Interviewer: The target is a pyridoxamine 5'-phosphate oxidase N-terminal domain-containing protein from Mycobacteriaceae.

Target sequence: MSDEDIEAFLDSRPGWAALSTVDDDGFPHTVPLGYFRLGRDVVMGVRDGTRKVANVESNPNVSIMLEDGSSMADIRGVMIQGHARIVRDRDEAVELAREGARRRGVPESEWPTEPRPGATYIRVTPVKTSSWDYSSSTPDQA

Starting binder: GTRETLEAALRIADEQPDDDDLVQIARSTVFILQRAGIADPADRALAEEAHRKLEKFFPYFPDPNQ

Predicted complex (target, then binder):
């Protein structure tokens, strides 16, 4: 996929992506998470105090993969290797929560003004992006 | 089938809400079923209940009904 196709793919309706983080013993830990994009970053709302949060705090190297399609003829996907951080700044956390609400079409009068208790964000800055698209062009293997 | 899968997701929400890995898997499973469409009205009601219970952890992501 072109860079524009990758952006359109990632900016379509928020979906589920697989997030892989590195455990203390070096094993990958992988779970499905919802996400949205903000600039070049991928933002994931998560429960604080969980394995994936601890993993990111000890090792920022992550992988994100998502794939869509109903048959071999229309499969598209993106894999992102990136650096993750946990959003601990209150103002940034509120801004991310408000951005999420805006993207869902929530009226501005209903946007959050406080961070959600027990929640935080994983914010991933891409380092290397790979993509594939069997429906139109040769897959882009960045 | 669909009903058994939704009932399993509800059990995770009710009985293992602190197992974050199972909760994330259950959330994604319910989302996928709702996005694909559920024909039986009783199964749609179960899916909506599971979604509400699992969504309380992350209410702004995703919305399977859009």
């Amino acid at each position: 996929m072109s860079d524009e196709d990758i952006e359109a793919f990632l900016d379509s309706r928020p979906g589920w992506a697989a997030l892989s983080t590195v455990d203390d013993d070096g094993f990958p830990h992988t779970v499905p998470l919802g996400y949205f994009r903000l600039g070049r970053d991928v933002v994931m709302g998560v429960r604080d105090g969980t394995r994936k949060v601890a993993n990111v705090e000890s090792n920022p190297n992550v992988s994100i993969m998502l794939e869509d399609g109903s048959s071999m003829a229309d499969i598209r996907g993106v894999m992102i290797q990136g650096h993750a951080r946990i959003v601990r700044d209150r103002d940034e956390a509120v801004e991310l929560a408000r951005e999420g609400a805006r993207r869902r079409g929530v009226p501005e009068s209903e946007w959050p003004t406080e961070p959600r208790p027990g929640a935080t964000y994983i914010r991933v800055t891409p380092v290397k992006t790979s993509s594939w698209d069997y429906s139109s062009s040769t897959p882009d293997q960045a | 089938g669909t009903r058994e899968t939704l009932e399993a997701a509800l059990r995770i929400a009710d009985e293992q809400p602190d197992d974050d890995d199972l909760v994330q898997i259950a959330r994604s499973t319910v989302f996928i079923l709702q996005r694909a469409g559920i024909a039986d009205p009783a199964d749609r009601a179960l899916a909506e209940e599971a979604h509400r219970k699992l969504e309380k952890f992350f209410p702004y992501f995703p919305d399977p009904n859009q």

Designer: All structures and binding effects here are computed predictions, not measurements.

Interviewer: Binder Gln24 rests against target Leu33, while binder Phe58 grazes target Gly45, Arg47 and Arg116. Will p.Gln24Asn+p.Phe58Ile let the binder engage the target more strongly?

Designer: Yes, more strongly in the prediction, making this the running best. Asn24 keeps the Leu33 contact, and Ile58's backbone hydrogen-bonds to Arg116. Binder Arg35 gains a hydrogen bond to target Pro14, while binder Arg27 and Ser28 leave target Trp16. Smaller side chains may fit better, but neither mutation can take sole credit.

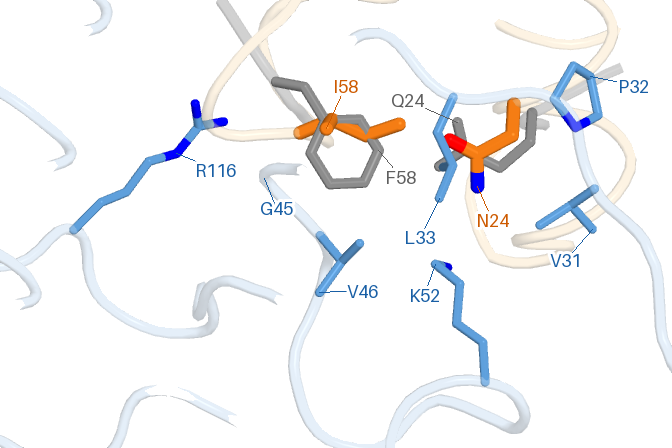
p.Gln24Asn+p.Phe58Ile, with old side chains gray, new ones orange, and target residues including Leu33 and Arg116 blue. The close-ups each come from a single predicted structure, whose polar contacts are dashed; the text follows the consensus of the predictions, so the two can differ.

Interviewer: Binder Tyr60 lies against target Gly34, Tyr35, Phe36, Gly100 and Arg104. What does p.Tyr60Val do to complex formation?

Designer: Complex formation is predicted to be disfavored. Valine only skims target Gly34, Gly45 and Arg104, and is probably too small to cover the surface beneath the ring.

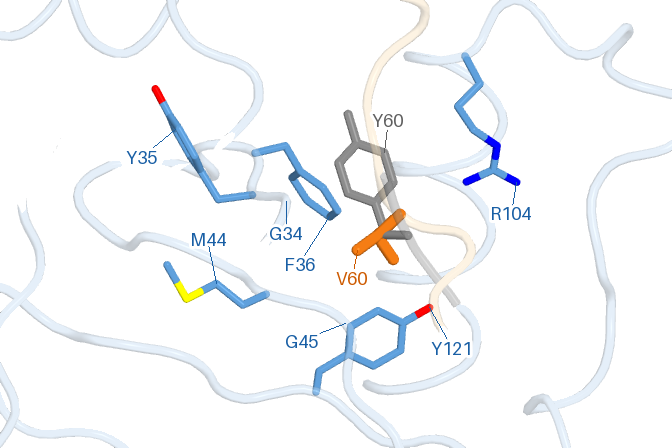
p.Tyr60Val beside target Gly34, Tyr35, Phe36 and Arg104.

Interviewer: Arg35, in the binder's second helix, touches target Pro14 and hydrogen-bonds to its backbone. Is binding enhanced by p.Arg35Ile?

Designer: No, predicted binding is greatly diminished, and no reliable pose emerges. Isoleucine's side chain cannot donate that hydrogen bond, which may be part of the cost.

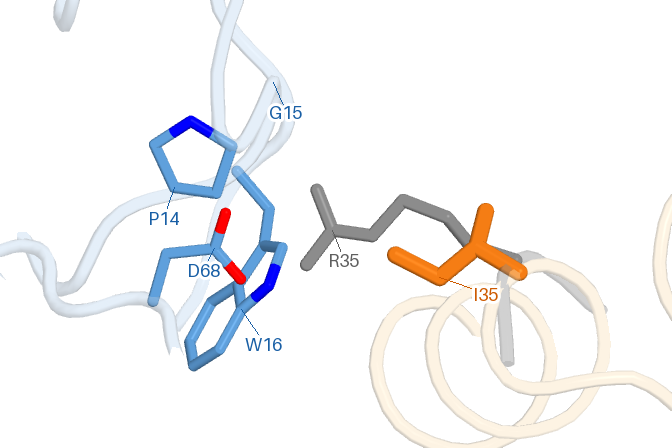
p.Arg35Ile overlaid on the earlier pose, near target Pro14 and Trp16.

Interviewer: Binder Asp21 hydrogen-bonds to target His29 and touches target Val31, and binder Ile58 has its backbone bond to target Arg116. Does p.Asp21Leu+p.Ile58Glu hurt binding?

Designer: Yes, it hurts predicted binding, and the binder's placement becomes uncertain. Losing the His29 bond is a plausible cause, though the new charge at 58 could also matter.

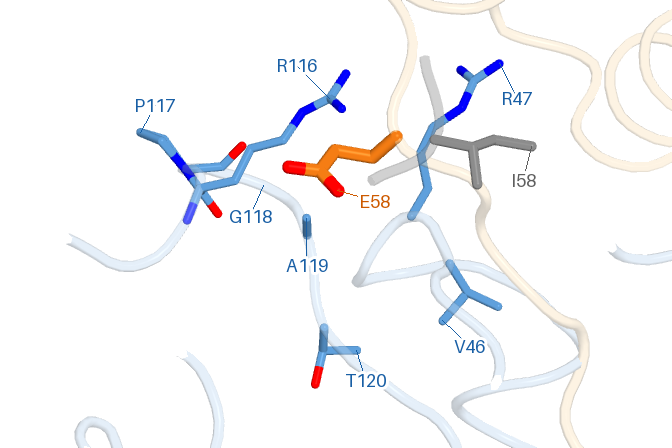
p.Ile58Glu overlaid on the earlier pose, near target Arg47 and Arg116.

Interviewer: Binder Asp20 forms salt bridges with target Arg47 and Lys52 and touches target Thr50. Will p.Asp20His make engagement stronger?

Designer: No, the binder is expected to engage far less strongly, with no dependable pose. A mostly neutral histidine probably cannot replace a carboxylate between two positive side chains.

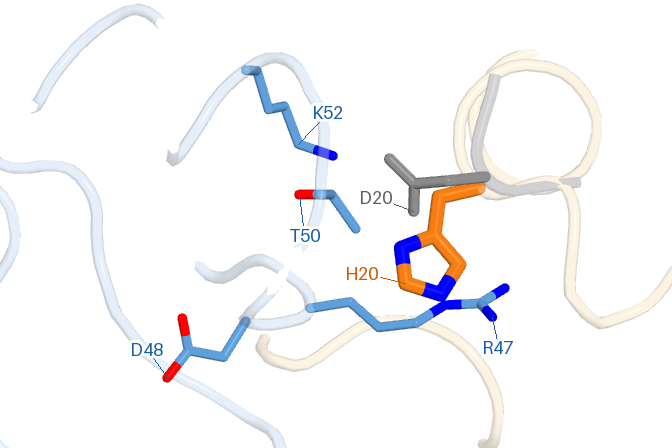
p.Asp20His overlaid on the earlier pose, with target Arg47, Thr50 and Lys52.

Interviewer: Binder Pro17's backbone hydrogen-bonds to target Arg47, which binder Asp18 brushes. Binder Ile58 bonds to target Arg116, and binder Tyr60 covers the patch around target Tyr35. How does p.Pro17Ala+p.Asp18Gln+p.Ile58Trp+p.Tyr60Ala affect complex formation?

Designer: It is predicted to be disfavored, and the new contacts are unresolved. Removing the tyrosine ring is a suspect, given the valine result, but this step cannot separate the mutations.

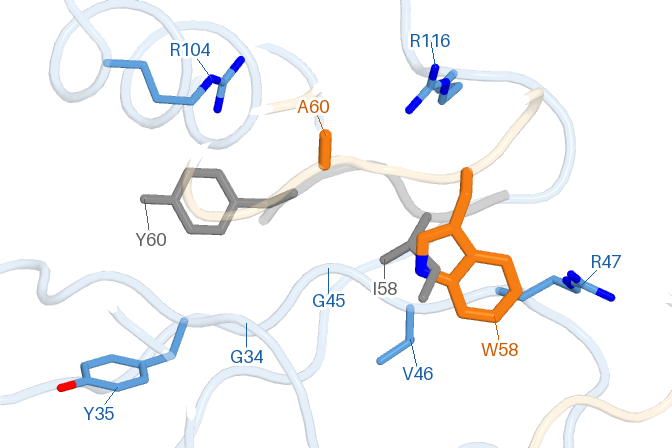
p.Ile58Trp+p.Tyr60Ala with target Tyr35, Arg47, Arg104 and Arg116.

Interviewer: On the binder, Asp18 brushes target Arg47, Ser28 meets target Pro32, Phe31 lies against target Pro14 and Trp16, and Arg35 bonds to that same Pro14. Is binding enhanced by p.Asp18Glu+p.Ser28Leu+p.Phe31Tyr+p.Arg35Asn?

Designer: No, computed binding is sharply diminished. Without a trustworthy pose, crowding at 28 and lost reach at 35 are only guesses.

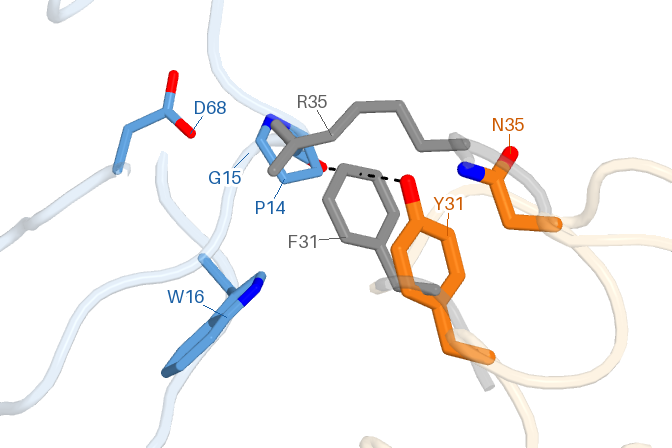
p.Phe31Tyr+p.Arg35Asn beside target Pro14, Gly15 and Trp16.

Interviewer: Binder Asn24, in the second helix, sits against target Leu33. Does p.Asn24Tyr hurt binding?

Designer: Yes, it hurts predicted binding badly, leaving no clear bound arrangement. Since asparagine and glutamine are both accommodated, a bulky ring probably lacks room against this target strand.

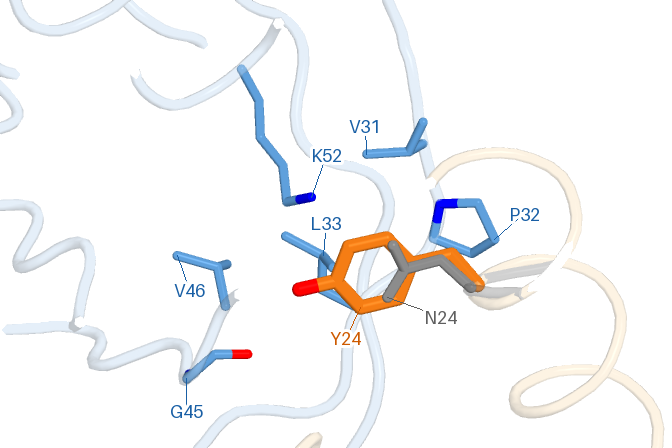
p.Asn24Tyr overlaid on the earlier pose, with target Val31, Pro32 and Leu33.

Interviewer: Binder Arg35 still bonds to the backbone of target Pro14. Will p.Arg35Asn alone let the binder engage more strongly?

Designer: No, less strongly, by the prediction. Asn35 makes no lasting contact, suggesting that polarity without reach is insufficient. Binder Ser28 regains target Trp16, but binder Ile32 loses it, and binder Phe57 loses its backbone bond to target Arg47.

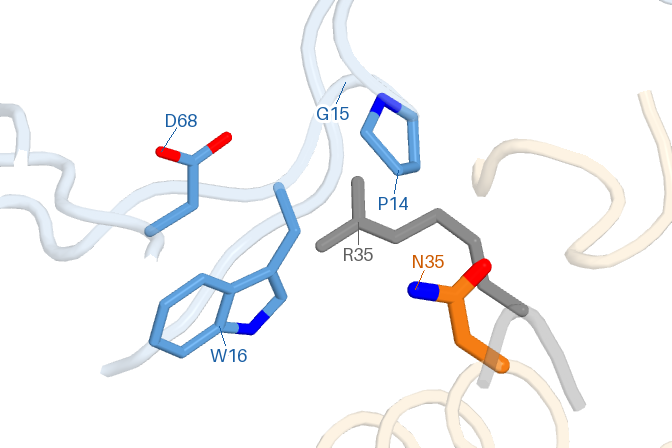
p.Arg35Asn near target Pro14, Trp16 and Asp68.

Interviewer: Binder Phe31 leans on target Pro14 and Trp16. What do you predict for complex formation with p.Phe31Tyr alone?

Designer: It is predicted to be about unaffected, so the running best stays. Tyrosine keeps the Trp16 contact and hydrogen-bonds to Pro14's backbone, perhaps only repaying the cost of taking its hydroxyl out of water.

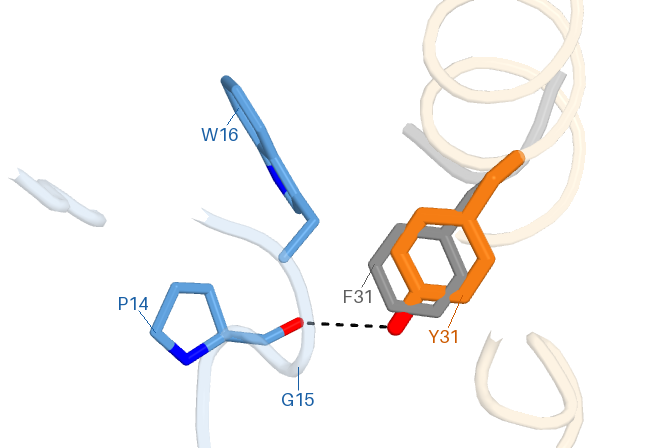
p.Phe31Tyr with target Pro14, Gly15 and Trp16.

Interviewer: Binder Tyr60 spans the target strand around Gly34 and the target helix carrying Arg104. Is binding enhanced by p.Tyr60Asp?

Designer: No, modelled binding is diminished. Aspartate only grazes target Arg104, Arg116 and Tyr121, and binder Asn24 loses target Leu33. A negative charge near arginines apparently cannot replace the ring's broad contact.

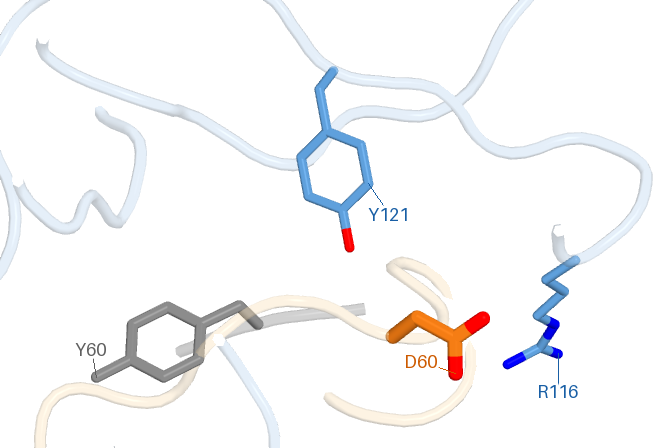
p.Tyr60Asp near target Arg116 and Tyr121, with the old binder overlaid on the new pose.

Interviewer: Lys56, in the binder's third helix, hydrogen-bonds through its backbone to target Arg116. Does p.Lys56Trp hurt binding?

Designer: Yes, predicted binding suffers greatly, and the binder cannot be placed reliably. The contacts don't explain this, since tryptophan has the same backbone.

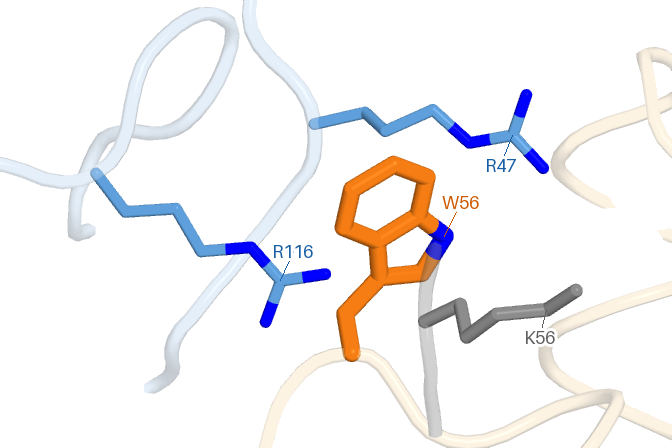
p.Lys56Trp overlaid on the earlier pose, beside target Arg47 and Arg116.

Interviewer: Binder Phe31 contacts target Pro14 and Trp16, and binder Asp63 rests on target Arg104. Will p.Phe31Arg+p.Asp63Ala strengthen engagement?

Designer: No, weaker engagement is predicted, with an uncertain pose. Both mutations make the binder more positive, which may suit this arginine-rich surface poorly, though either lost contact could also be responsible.

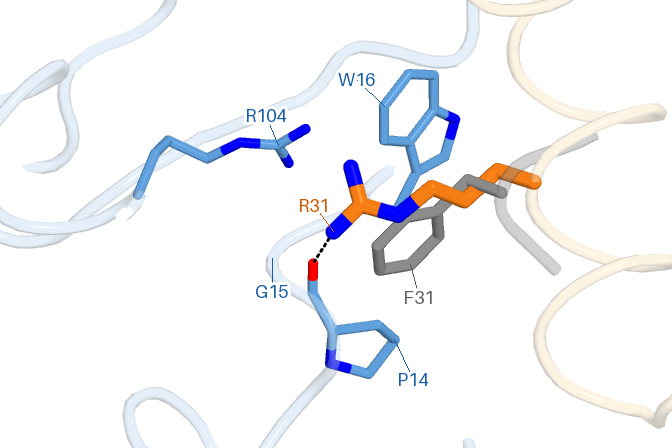
p.Phe31Arg with target Pro14, Trp16 and Arg104.

Interviewer: Binder Asp21 touches target His29 and Val31, hydrogen-bonding to the histidine. How does p.Asp21Thr affect complex formation?

Designer: It is predicted to be strongly disfavored, with no convincing pose. Threonine can hydrogen-bond too, so aspartate's charge or geometry probably matters.

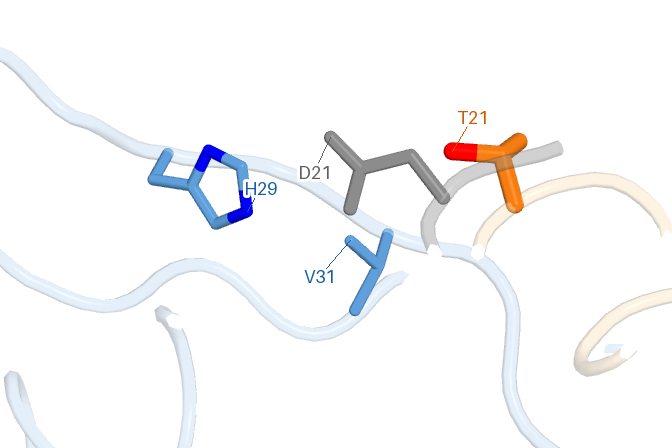
p.Asp21Thr beside target His29 and Val31.

Interviewer: Binder Ile58, in the loop after the third helix, bonds through its backbone to target Arg116. Is binding enhanced by p.Ile58Thr?

Designer: Yes, predicted binding is enhanced, and this becomes the running best. Threonine keeps that bond and adds one to the backbone of target Gly45, a likely source of the gain. Binder Arg27 and Ser28 regain target Trp16, and binder Pro59 meets target Tyr121, although binder Asp21, Asn24 and Ile32 lose some packing.

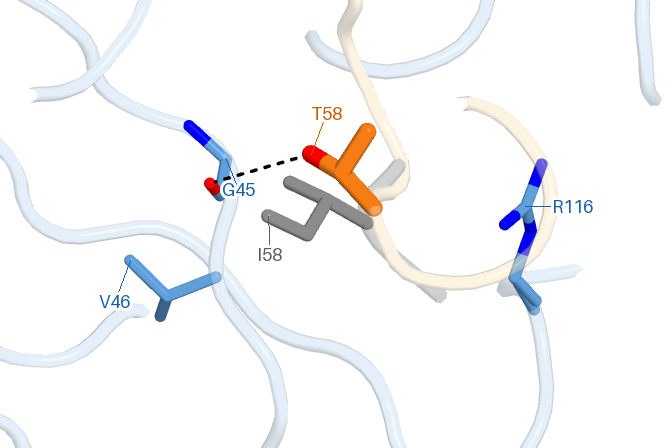
p.Ile58Thr with target Gly45, Val46 and Arg116.

Interviewer: On the binder, Phe31 touches target Trp16, Glu48 has no stable contact, Phe57 lies against target Arg47, and Thr58 bonds to target Gly45 and Arg116. Does p.Phe31His+p.Glu48Ala+p.Phe57Leu+p.Thr58Ile hurt binding?

Designer: Yes, it hurts computed binding severely. His31 hydrogen-bonds to Trp16, and Leu57's backbone to Arg47, but Ala48 and Ile58 make no persistent contact. Binder Pro59, Tyr60 and Pro62 lose target Tyr121, Tyr35 and Gly34, respectively. A loosened loop may outweigh the new bonds.

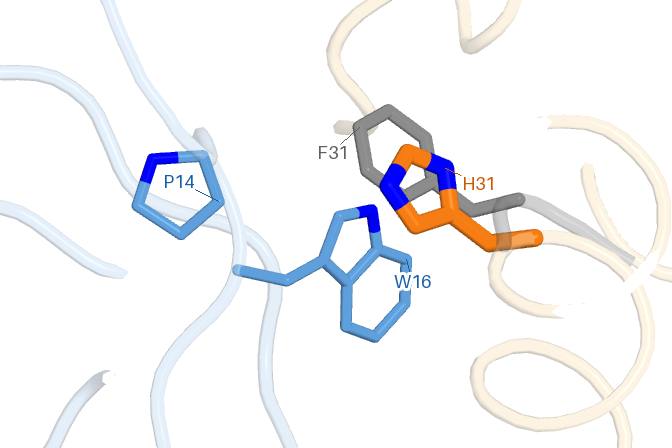
p.Phe31His beside target Pro14 and Trp16.

Interviewer: Binder Arg27 and Phe31 both touch target Trp16, binder Ile32 has no regular target partner, and binder Thr58 bonds to target Gly45 and Arg116. Will p.Arg27Gly+p.Phe31Gly+p.Ile32Arg+p.Thr58Ile let the binder engage more strongly?

Designer: Yes, far more strongly in the prediction, giving a new running best. Both glycines only skim Trp16, Arg32 grazes it and target Glu67, and Ile58 now rests against Trp16. Binder Asn24 gains target Val31 and Leu33, binder Phe57 trades packing for a backbone bond to target Arg47, and binder Pro59 leaves target Tyr121. Trimming the helix may let the loop settle around the tryptophan, but no mutation is isolated here.

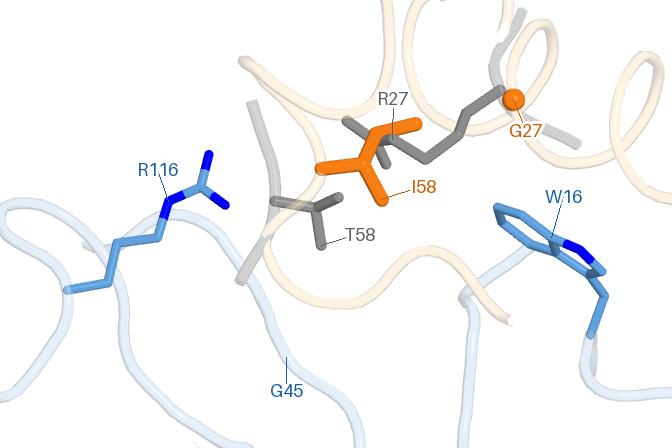
p.Arg27Gly+p.Thr58Ile with target Trp16, Gly45 and Arg116.

Interviewer: Binder Asp21 bonds to target His29. Binder Arg35 now bonds to the backbone of target Ser12 and lies against target Arg13, despite their like charges. What does p.Asp21Ile+p.Arg35Lys do to complex formation?

Designer: It is predicted to be disfavored. Ile21 touches His29 without bonding, Lys35 holds no steady contact, and binder Asn24 shifts from target Leu33 to Pro32. The lost hydrogen bonds probably contribute.

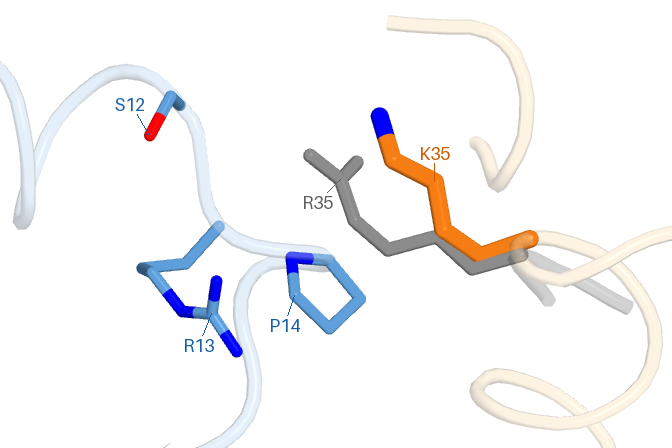
p.Arg35Lys near target Ser12, Arg13 and Pro14.

Interviewer: Which design ranks best overall?

Designer: The one carrying p.Gln24Asn+p.Arg27Gly+p.Phe31Gly+p.Ile32Arg+p.Phe58Ile, predicted to bind far better than the start, with a confidently modelled interface.

Its sequence: GTRETLEAALRIADEQPDDDDLVNIAGSTVGRLQRAGIADPADRALAEEAHRKLEKFIPYFPDPNQ

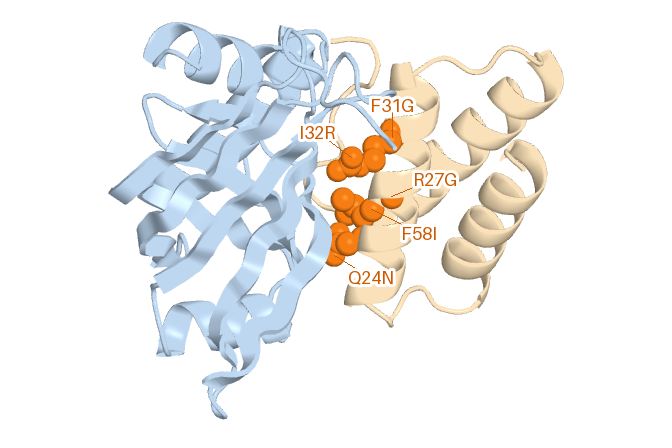
The whole final complex, with the target pale blue, the binder pale orange and side chains that differ from the start as orange spheres.

Interviewer: What does this target want from a binder?

Designer: Along the binder's second helix, the predictions favor Asp20 between target Arg47 and Lys52, Asp21 at target His29, a compact residue at 24 against target Val31 and Leu33, and Arg35 reaching the target backbone around Ser12 to Pro14. Binder Ile25 and Ser28 cover target Pro32.

They also favor the ring of binder Tyr60 between target Gly34 and Arg104, with backbone bonds from binder residues 55 to 57 to target Arg116 and Arg47. In the best design, binder Ile58, Phe61 and Pro62 gather around target Trp16. That arrangement comes with Gly27, Gly31 and Arg32 and is best treated as a package, since threonine beats isoleucine at 58 without them.

The predictions argue against replacing Asp20 or Asp21, shortening Arg35, removing the ring at 60, or putting a bulky aromatic at 24 or 56. An extra hydrogen bond, as with Tyr31, does not guarantee better predicted binding.